# A minibinder for a Glaesserella parasuis HTH lacI-type domain-containing protein

Target sequence: MLNGKSGVSLDKIEKVQRAIEKLVYQRNMQAAQLKRGVSNKIAIILPNIIDVKYSSLYENLNANFQQDNFIFELYLTYNQEEKEQEIIKRIKEENYLFVIVDSCLTTAKEYGNVLDKCLFIEKF

Starting binder: NDDDDRFRRLLLSFVLEFLRRFGGSEDEEAIIIFLLTLRIIKIIFNIFIADGDSSYELRFFFSPRQ

In silico complex, binder last:
């Protein structure tokens, strides 16, 4: 059965498969951002951008990812819990790939199902 | 130097946590988040931690503050 395939080597089959995988990978990154609902938006939630560490973070993120197709959207809480709660509601209504947050809440429970996409910067 | 060691430890901690949570996943979104997070951790480390302020830490994904 399989022994009747003279003239086609496993080496050539593997090379064709690798070429297909490479093409699929390159197009899949574009398609994942457009077709599969994978967002290219990253939310950044900070108390302010007056403190140089926060303004530097926002600037460095945009600069470092300038060649990438990501959009960083800045939200400011001013260390007001009500403001952060409003932002969380918006984040849940929109499709964000990732969230970077310096939170003023005493618990992250309000992030709910988006918590697994969050990176928290915390002072202890 | 000491900052390089602290950065490598932070990266290792993230990688181990990611593998614990997403090990065996071939989800393209998870892979994108992994690669993205590696670059973001470097930026945050240099701004918040490397300046000698050890009072900052990063919590990844599912480590909500008590």

All structures and binding outcomes described here were computed, not measured.

## Round 1: E28P, E29P, L58F

Our model suggested that E28P, E29P and L58F together hindered recognition of the target, so the starting binder remained the template. In the binder's second helix, P29 kept target V38 but lost L97. On the binder's strand, F58 touched only target I121, where leucine had also reached L119. Consecutive prolines may have strained the helix, although their effect was not separated from that of L58F.

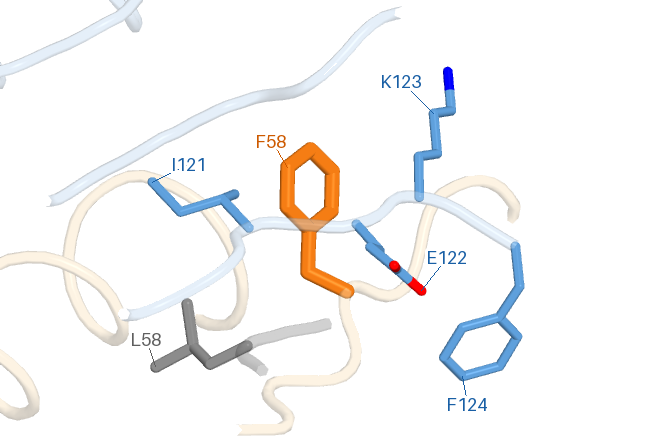
L58F near target I121, E122 and K123, with the old binder overlaid on the new pose, the old side chain gray, the new one orange and target residues blue. Dashes in these pictures mark polar contacts in a single prediction; the discussion ignores those that don't recur across predictions.

## Round 2: R39F, Y56L

The R39F/Y56L variant was predicted to be a far weaker binder than the template. The binder's helical R39 had formed a salt bridge with target D68 and a hydrogen bond to the N64 backbone, neither of which a phenyl ring can supply. On the strand, leucine lost tyrosine's hydrogen bond to target K53 and only grazed I121 and E122. Either loss could have contributed.

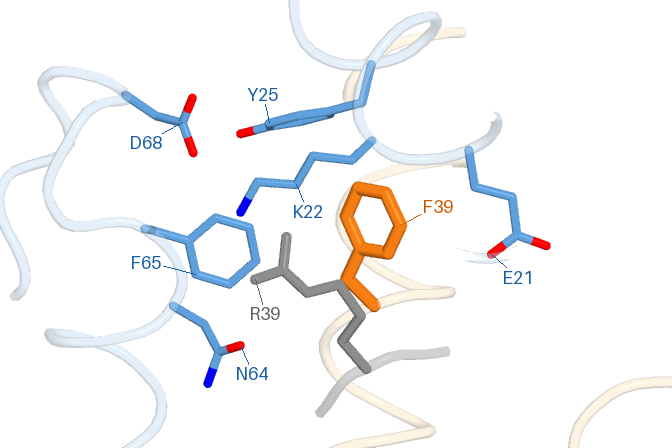
R39F with target E21, N64, F65 and D68.

## Round 3: L58Y, R59K

With L58Y and R59K included, the binder was expected to underperform the template. Its strand slipped by two residues along the target: the backbone at position 59 paired with target E122 instead of F120, and the salt bridge to E122 disappeared. Binder Y58 left target L119 and hydrogen-bonded to K53. The original register apparently suited this edge better.

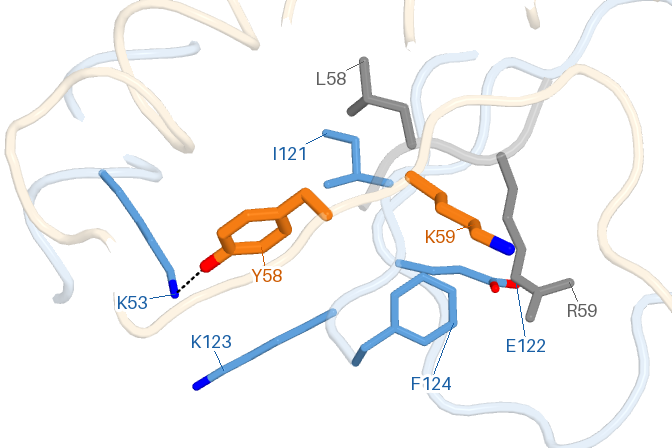
R59K and L58Y with target K53, I121, E122 and F124.

## Round 4: I40F, I47F, P64Y

Our model suggested that I40F, I47F and P64Y severely hindered recognition. Binder I40 had sat among target L61, F65, F98 and I100. Phenylalanine additionally reached I42 and F72, but neighbouring binder L36 lost its hold on target I42 and F65. Further along the helix, F47 only brushed target N60, where isoleucine had also packed against K53, S56 and L57. The rings may have been too bulky for the helix to settle. Binder loop position 64 had no lasting contact either way.

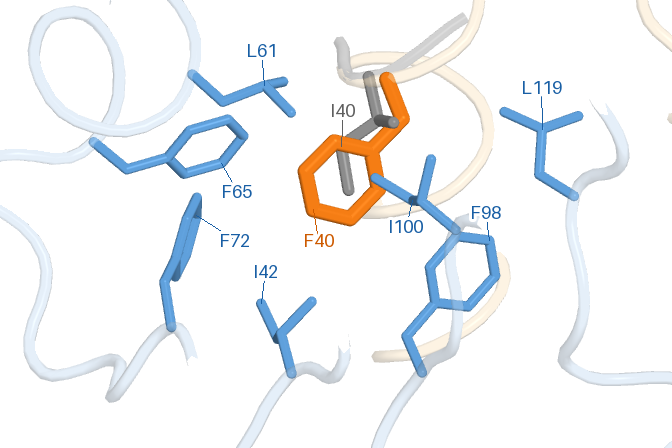
I40F among target I42, L61, F65, F72, F98 and I100.

## Round 5: I43S, F61M, F62Y

The variant carrying I43S, F61M and F62Y was a much weaker binder in the prediction. Helical position 43 exchanged packing against target N60, L61 and N64 for a hydrogen bond to N64. On the strand, M61 gained target G112, F120 and a backbone bond to C118, while Y62 moved from target D116 to K117. Since the strand gained contacts, the loss of nonpolar bulk at 43 seemed the likelier cause.

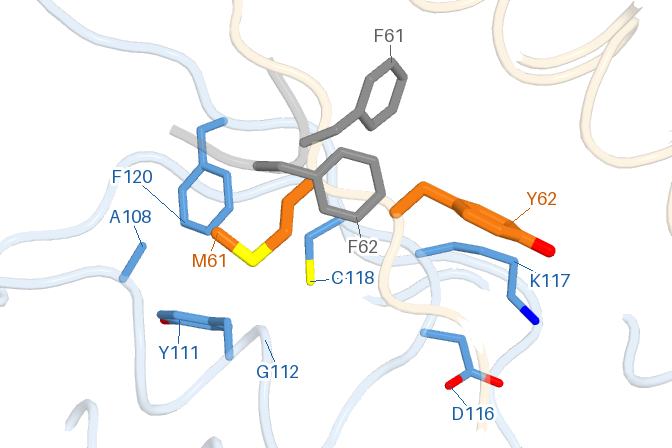
F61M and F62Y with target G112, D116, K117, C118 and F120.

## Round 6: I43V, E57R, F61Y

Once I43V, E57R and F61Y were included, the binder was predicted to outbind the template, and all three were carried forward. Binder E57 had placed a negative charge beside target E122. Arginine turned that repulsion into a salt bridge and kept the backbone pairing. Y61 settled against target G112 and F120 and bonded to the C118 backbone, where phenylalanine had made only glancing contact. V43 retained target L61 and N64. The charge reversal was a plausible source of the gain, but it was not tested alone.

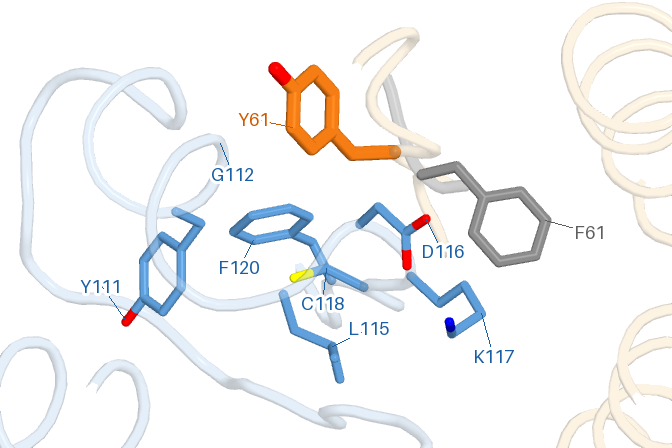
F61Y with target G112, C118 and F120.

## Round 7: E26I, L36A

Our model suggested that E26I and L36A enhanced recognition, and this variant became the template. Binder loop position 26 had no stable target contact before or after. In the helix, A36 kept target F65 and F70 but gave up I42 and F98, while binder I32 shifted from target N28 and M29 to V38. A smaller side chain may have let the helix seat differently, though the contacts did not clearly explain the gain.

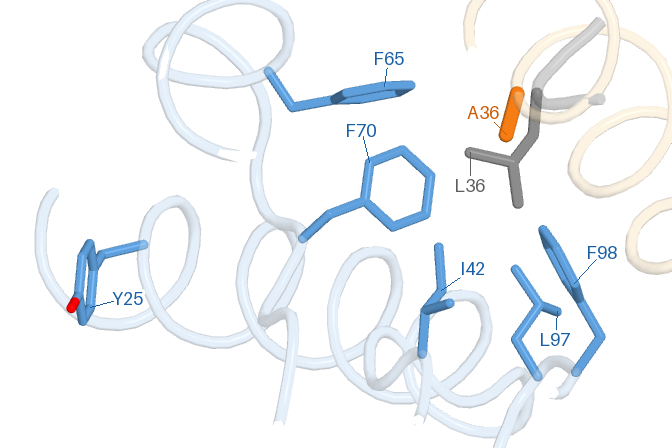
L36A with target I42, F65, F70 and F98.

## Round 8: I33L, L35Y

The I33L/L35Y variant was about equal to the template in predicted binding and was not kept. Binder L33 retained target L97 and K117 and added F98, while binder A36 lost target F65. Position 35 stayed off the interface. Exchanging similar aliphatic side chains at 33 seemed to be tolerated.

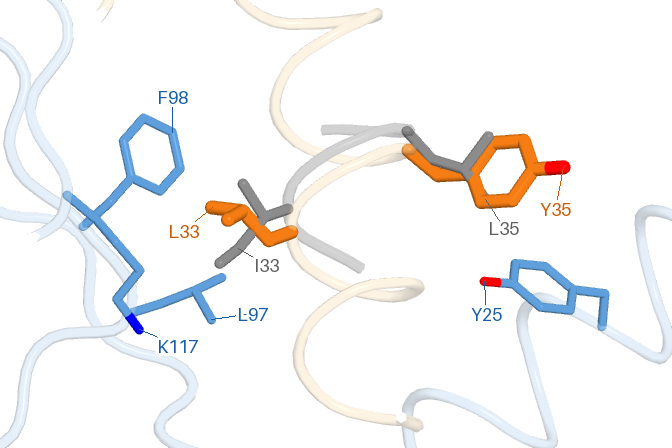
I33L and L35Y with target L97, F98 and K117.

## Round 9: E28S, Y61F

With E28S and Y61F included, the binder was expected to track the template closely, so neither was adopted. Helical position 28 only skimmed the target in both forms. Binder F61 lost target F120 but kept G112 and the backbone bond to C118, suggesting that the tyrosine hydroxyl was dispensable.

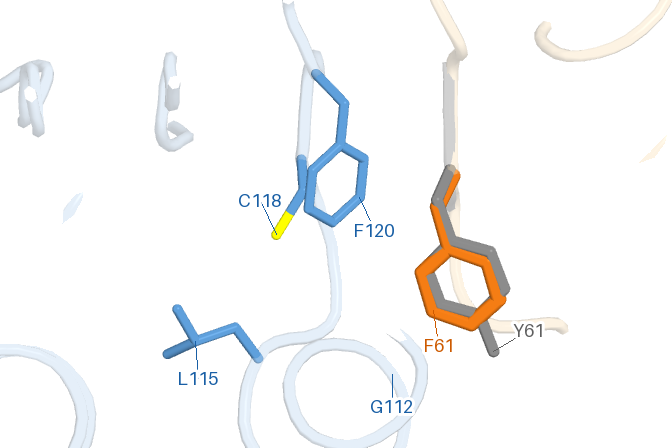
Y61F with target G112, C118 and F120.

## Round 10: I33V, Y61L

Our model suggested that I33V and Y61L had little effect on recognition, and the template stood. The shorter binder V33 still reached target L97 and K117. L61 on the binder's strand packed against target Y111 and F120 and preserved the C118 backbone bond, so an aromatic ring appeared unnecessary there.

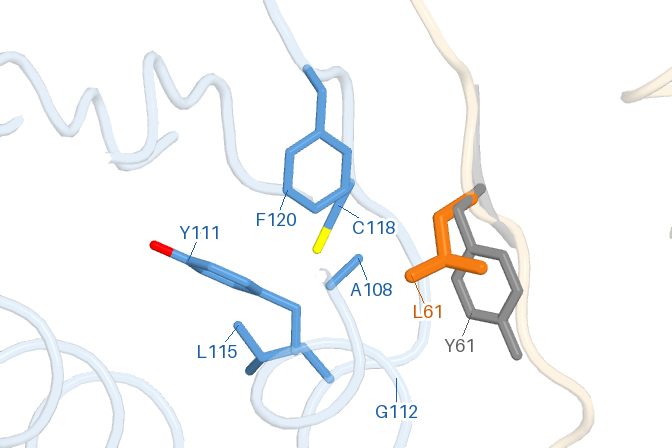
Y61L with target Y111, C118 and F120.

## Round 11: E29L, L58V

The E29L/L58V variant was modelled as a weaker binder than the template. Leucine at helical position 29 still touched target V38 but could not replace glutamate's salt bridge to K117. On the strand, valine reached only target L119, whereas leucine had spanned L119, F120 and I121. Both losses were plausible contributors.

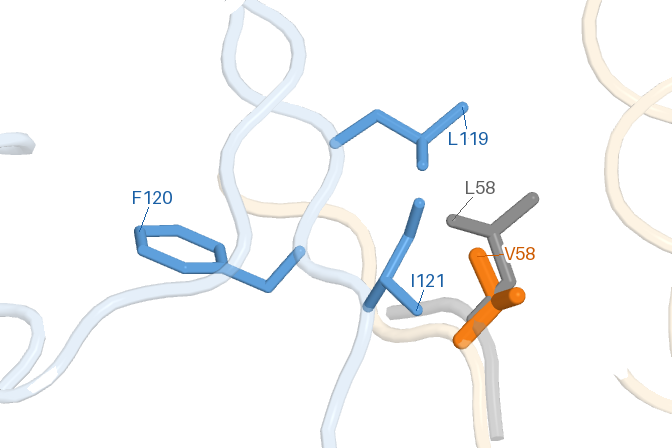
L58V with target L119, F120 and I121.

## Round 12: L35Y, T37V, I47T

When L35Y, T37V and I47T were included, the binder was predicted to fall short of the template. Binder position 35 again stayed clear of the target, and position 37 switched from target L119 to F98. T47 kept target K53, S56 and L57 and added a hydrogen bond to N60. The contacts gave no clear explanation, although threonine offers less nonpolar surface than isoleucine, and that may have outweighed the new bond.

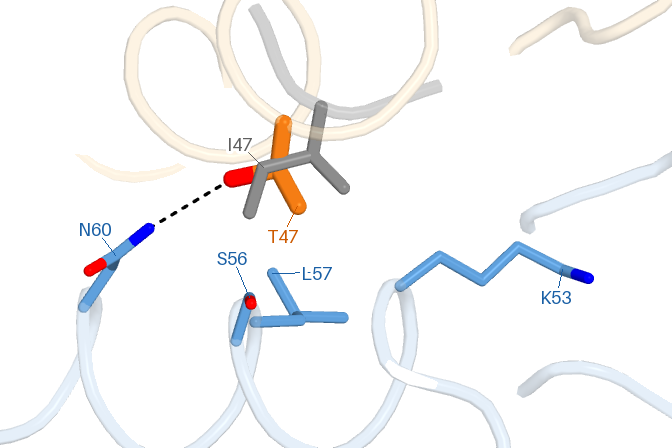
I47T with target K53, S56, L57 and N60.

## Round 13: E28L, E29Y

Our model suggested that E28L and E29Y hindered recognition. Binder L28 picked up target A32. Y29 packed against target V38 and K117 and hydrogen-bonded to the lysine, but the salt bridge was gone. Together with round 11, this hinted that a negative charge suited position 29 better than a neutral side chain.

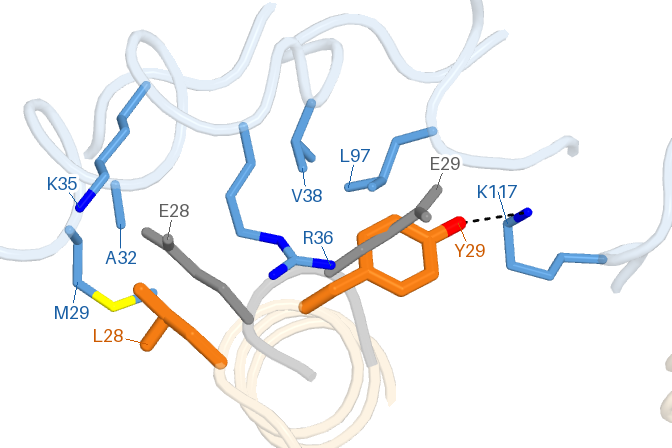
E29Y and E28L with target A32, V38 and K117.

## Round 14: R57Q, Y61W, S63V

The R57Q/Y61W/S63V variant was predicted to bind more weakly than the template. Glutamine reduced the salt bridge with target E122 to a hydrogen bond. Binder W61 moved to target F98 and D116, losing the C118 backbone bond, and V63 in the following loop lost serine's backbone bond to D116. Binder R21 gained a salt bridge to target D116, but E29 lost its own to K117. The end of the strand appeared to have come unpaired, perhaps because of tryptophan's bulk.

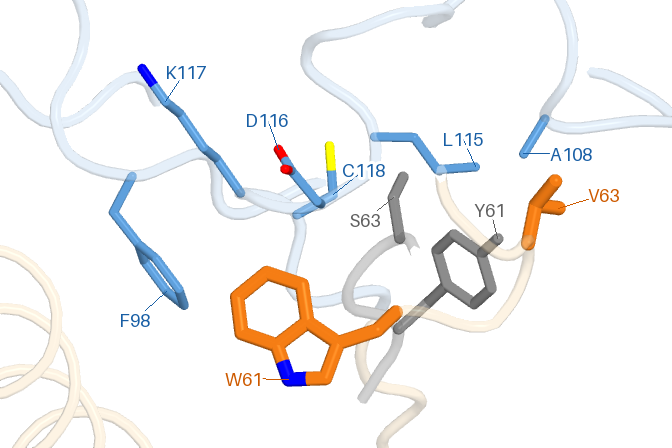
Y61W and S63V with target F98, L115, D116 and C118.

## Round 15: S54N, Y61R

With S54N and Y61R in place, the binder was expected to stay level with the template, which was retained. N54, in a binder loop, only brushed target F124. R61 kept the backbone bond to target C118 and packed against F120. Even a charged residue fitted here, suggesting that backbone pairing mattered more than side-chain identity.

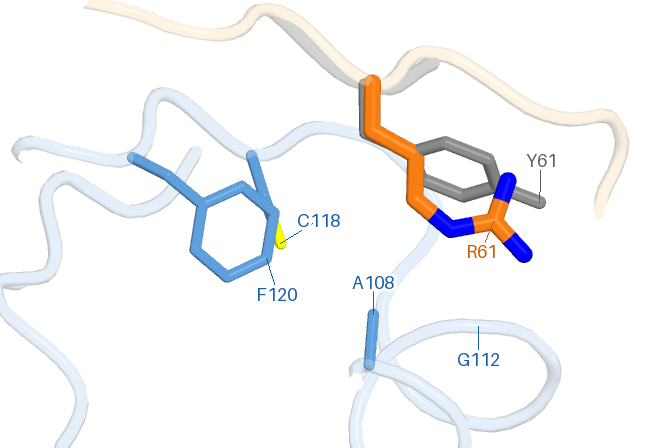
Y61R with target G112, C118 and F120.

## Round 16: V43A, F60K

Our model suggested that V43A and F60K greatly hindered recognition, and the pose shifted. Binder A43 only grazed target N60 and L61, which valine had packed against. K60 on the binder's strand still touched target L119 and hydrogen-bonded to the D116 backbone, but it put a charge on a hydrophobic patch. Binder E29 and I33 both lost target K117. Either mutation may have weakened the nonpolar packing that held the pose.

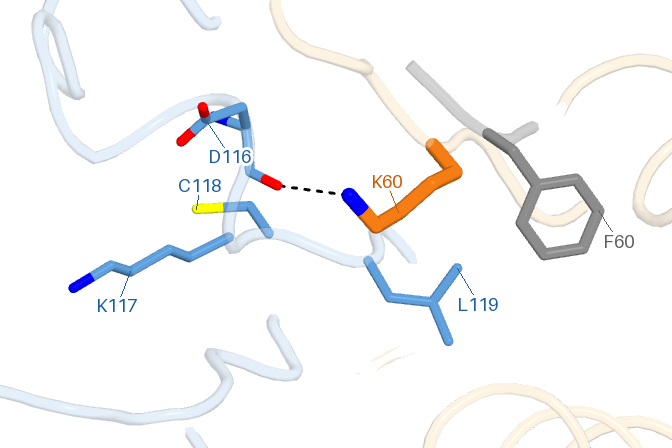
F60K with target D116, C118 and L119.

## Round 17: S13D, T37L, Y56W

The S13D/T37L/Y56W variant differed little from the template in predicted binding and was not adopted. Position 13, in the binder's first helix, had no lasting target contact, and position 37 traded target L119 for F98. W56 preserved tyrosine's packing against target K53, I121, E122 and K123. Since leucine had lost that packing in round 2, a broad aromatic side chain seemed to suit the site.

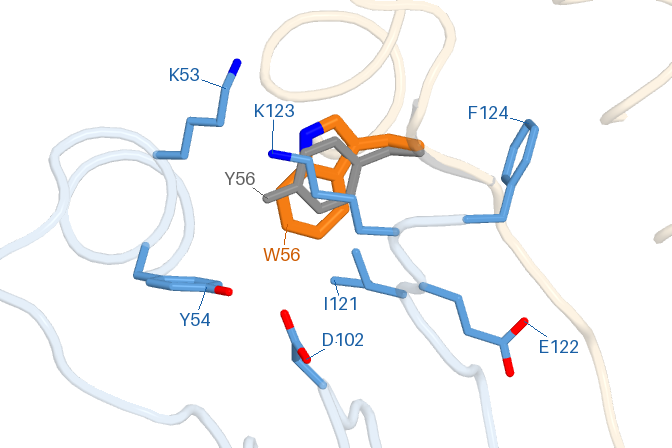
Y56W with target K53, I121, E122 and K123.

## Final design and target preferences

The best design came from round 7 and carried E26I, L36A, I43V, E57R and F61Y. It was predicted to bind far better than the starting binder, with a confidently modelled interface.

Final binder: NDDDDRFRRLLLSFVLEFLRRFGGSIDEEAIIIFLATLRIIKVIFNIFIADGDSSYRLRFYFSPRQ

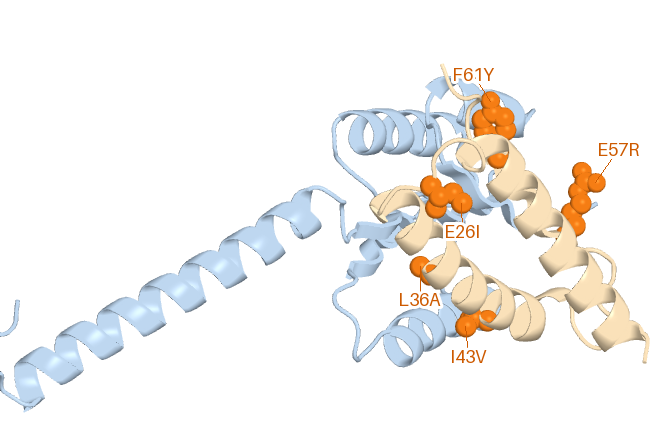
The whole final complex, with the target pale blue, the binder pale orange and side chains that differ from the start as orange spheres.

Although mutations were always tested in combination, the predictions favored a helix with moderately sized aliphatic side chains against target L57, L61, F65, F70 and F98. On the binder, that meant alanine at 36, isoleucine at 40 and 47, and valine or isoleucine at 43, with F48 reaching target Y54 and I121. Charged partners flanked this core: binder E29 for target K117, and R39 for D68.

The predictions also favored a strand paired in register with the target's D116 to F124 edge. It did best with an aromatic residue at binder position 56, arginines at 57 and 59 facing target E122, and L58 and F60 covering target L119. Position 61 accepted several side chains, provided that its backbone bond to target C118 survived.

Changes to avoid, judging from the weaker predictions, were helical prolines, rings at 40 or 47, serine or alanine at 43, threonine at 47, replacement of L58, lysine at 60, tryptophan at 61 and removal of the salt bridges.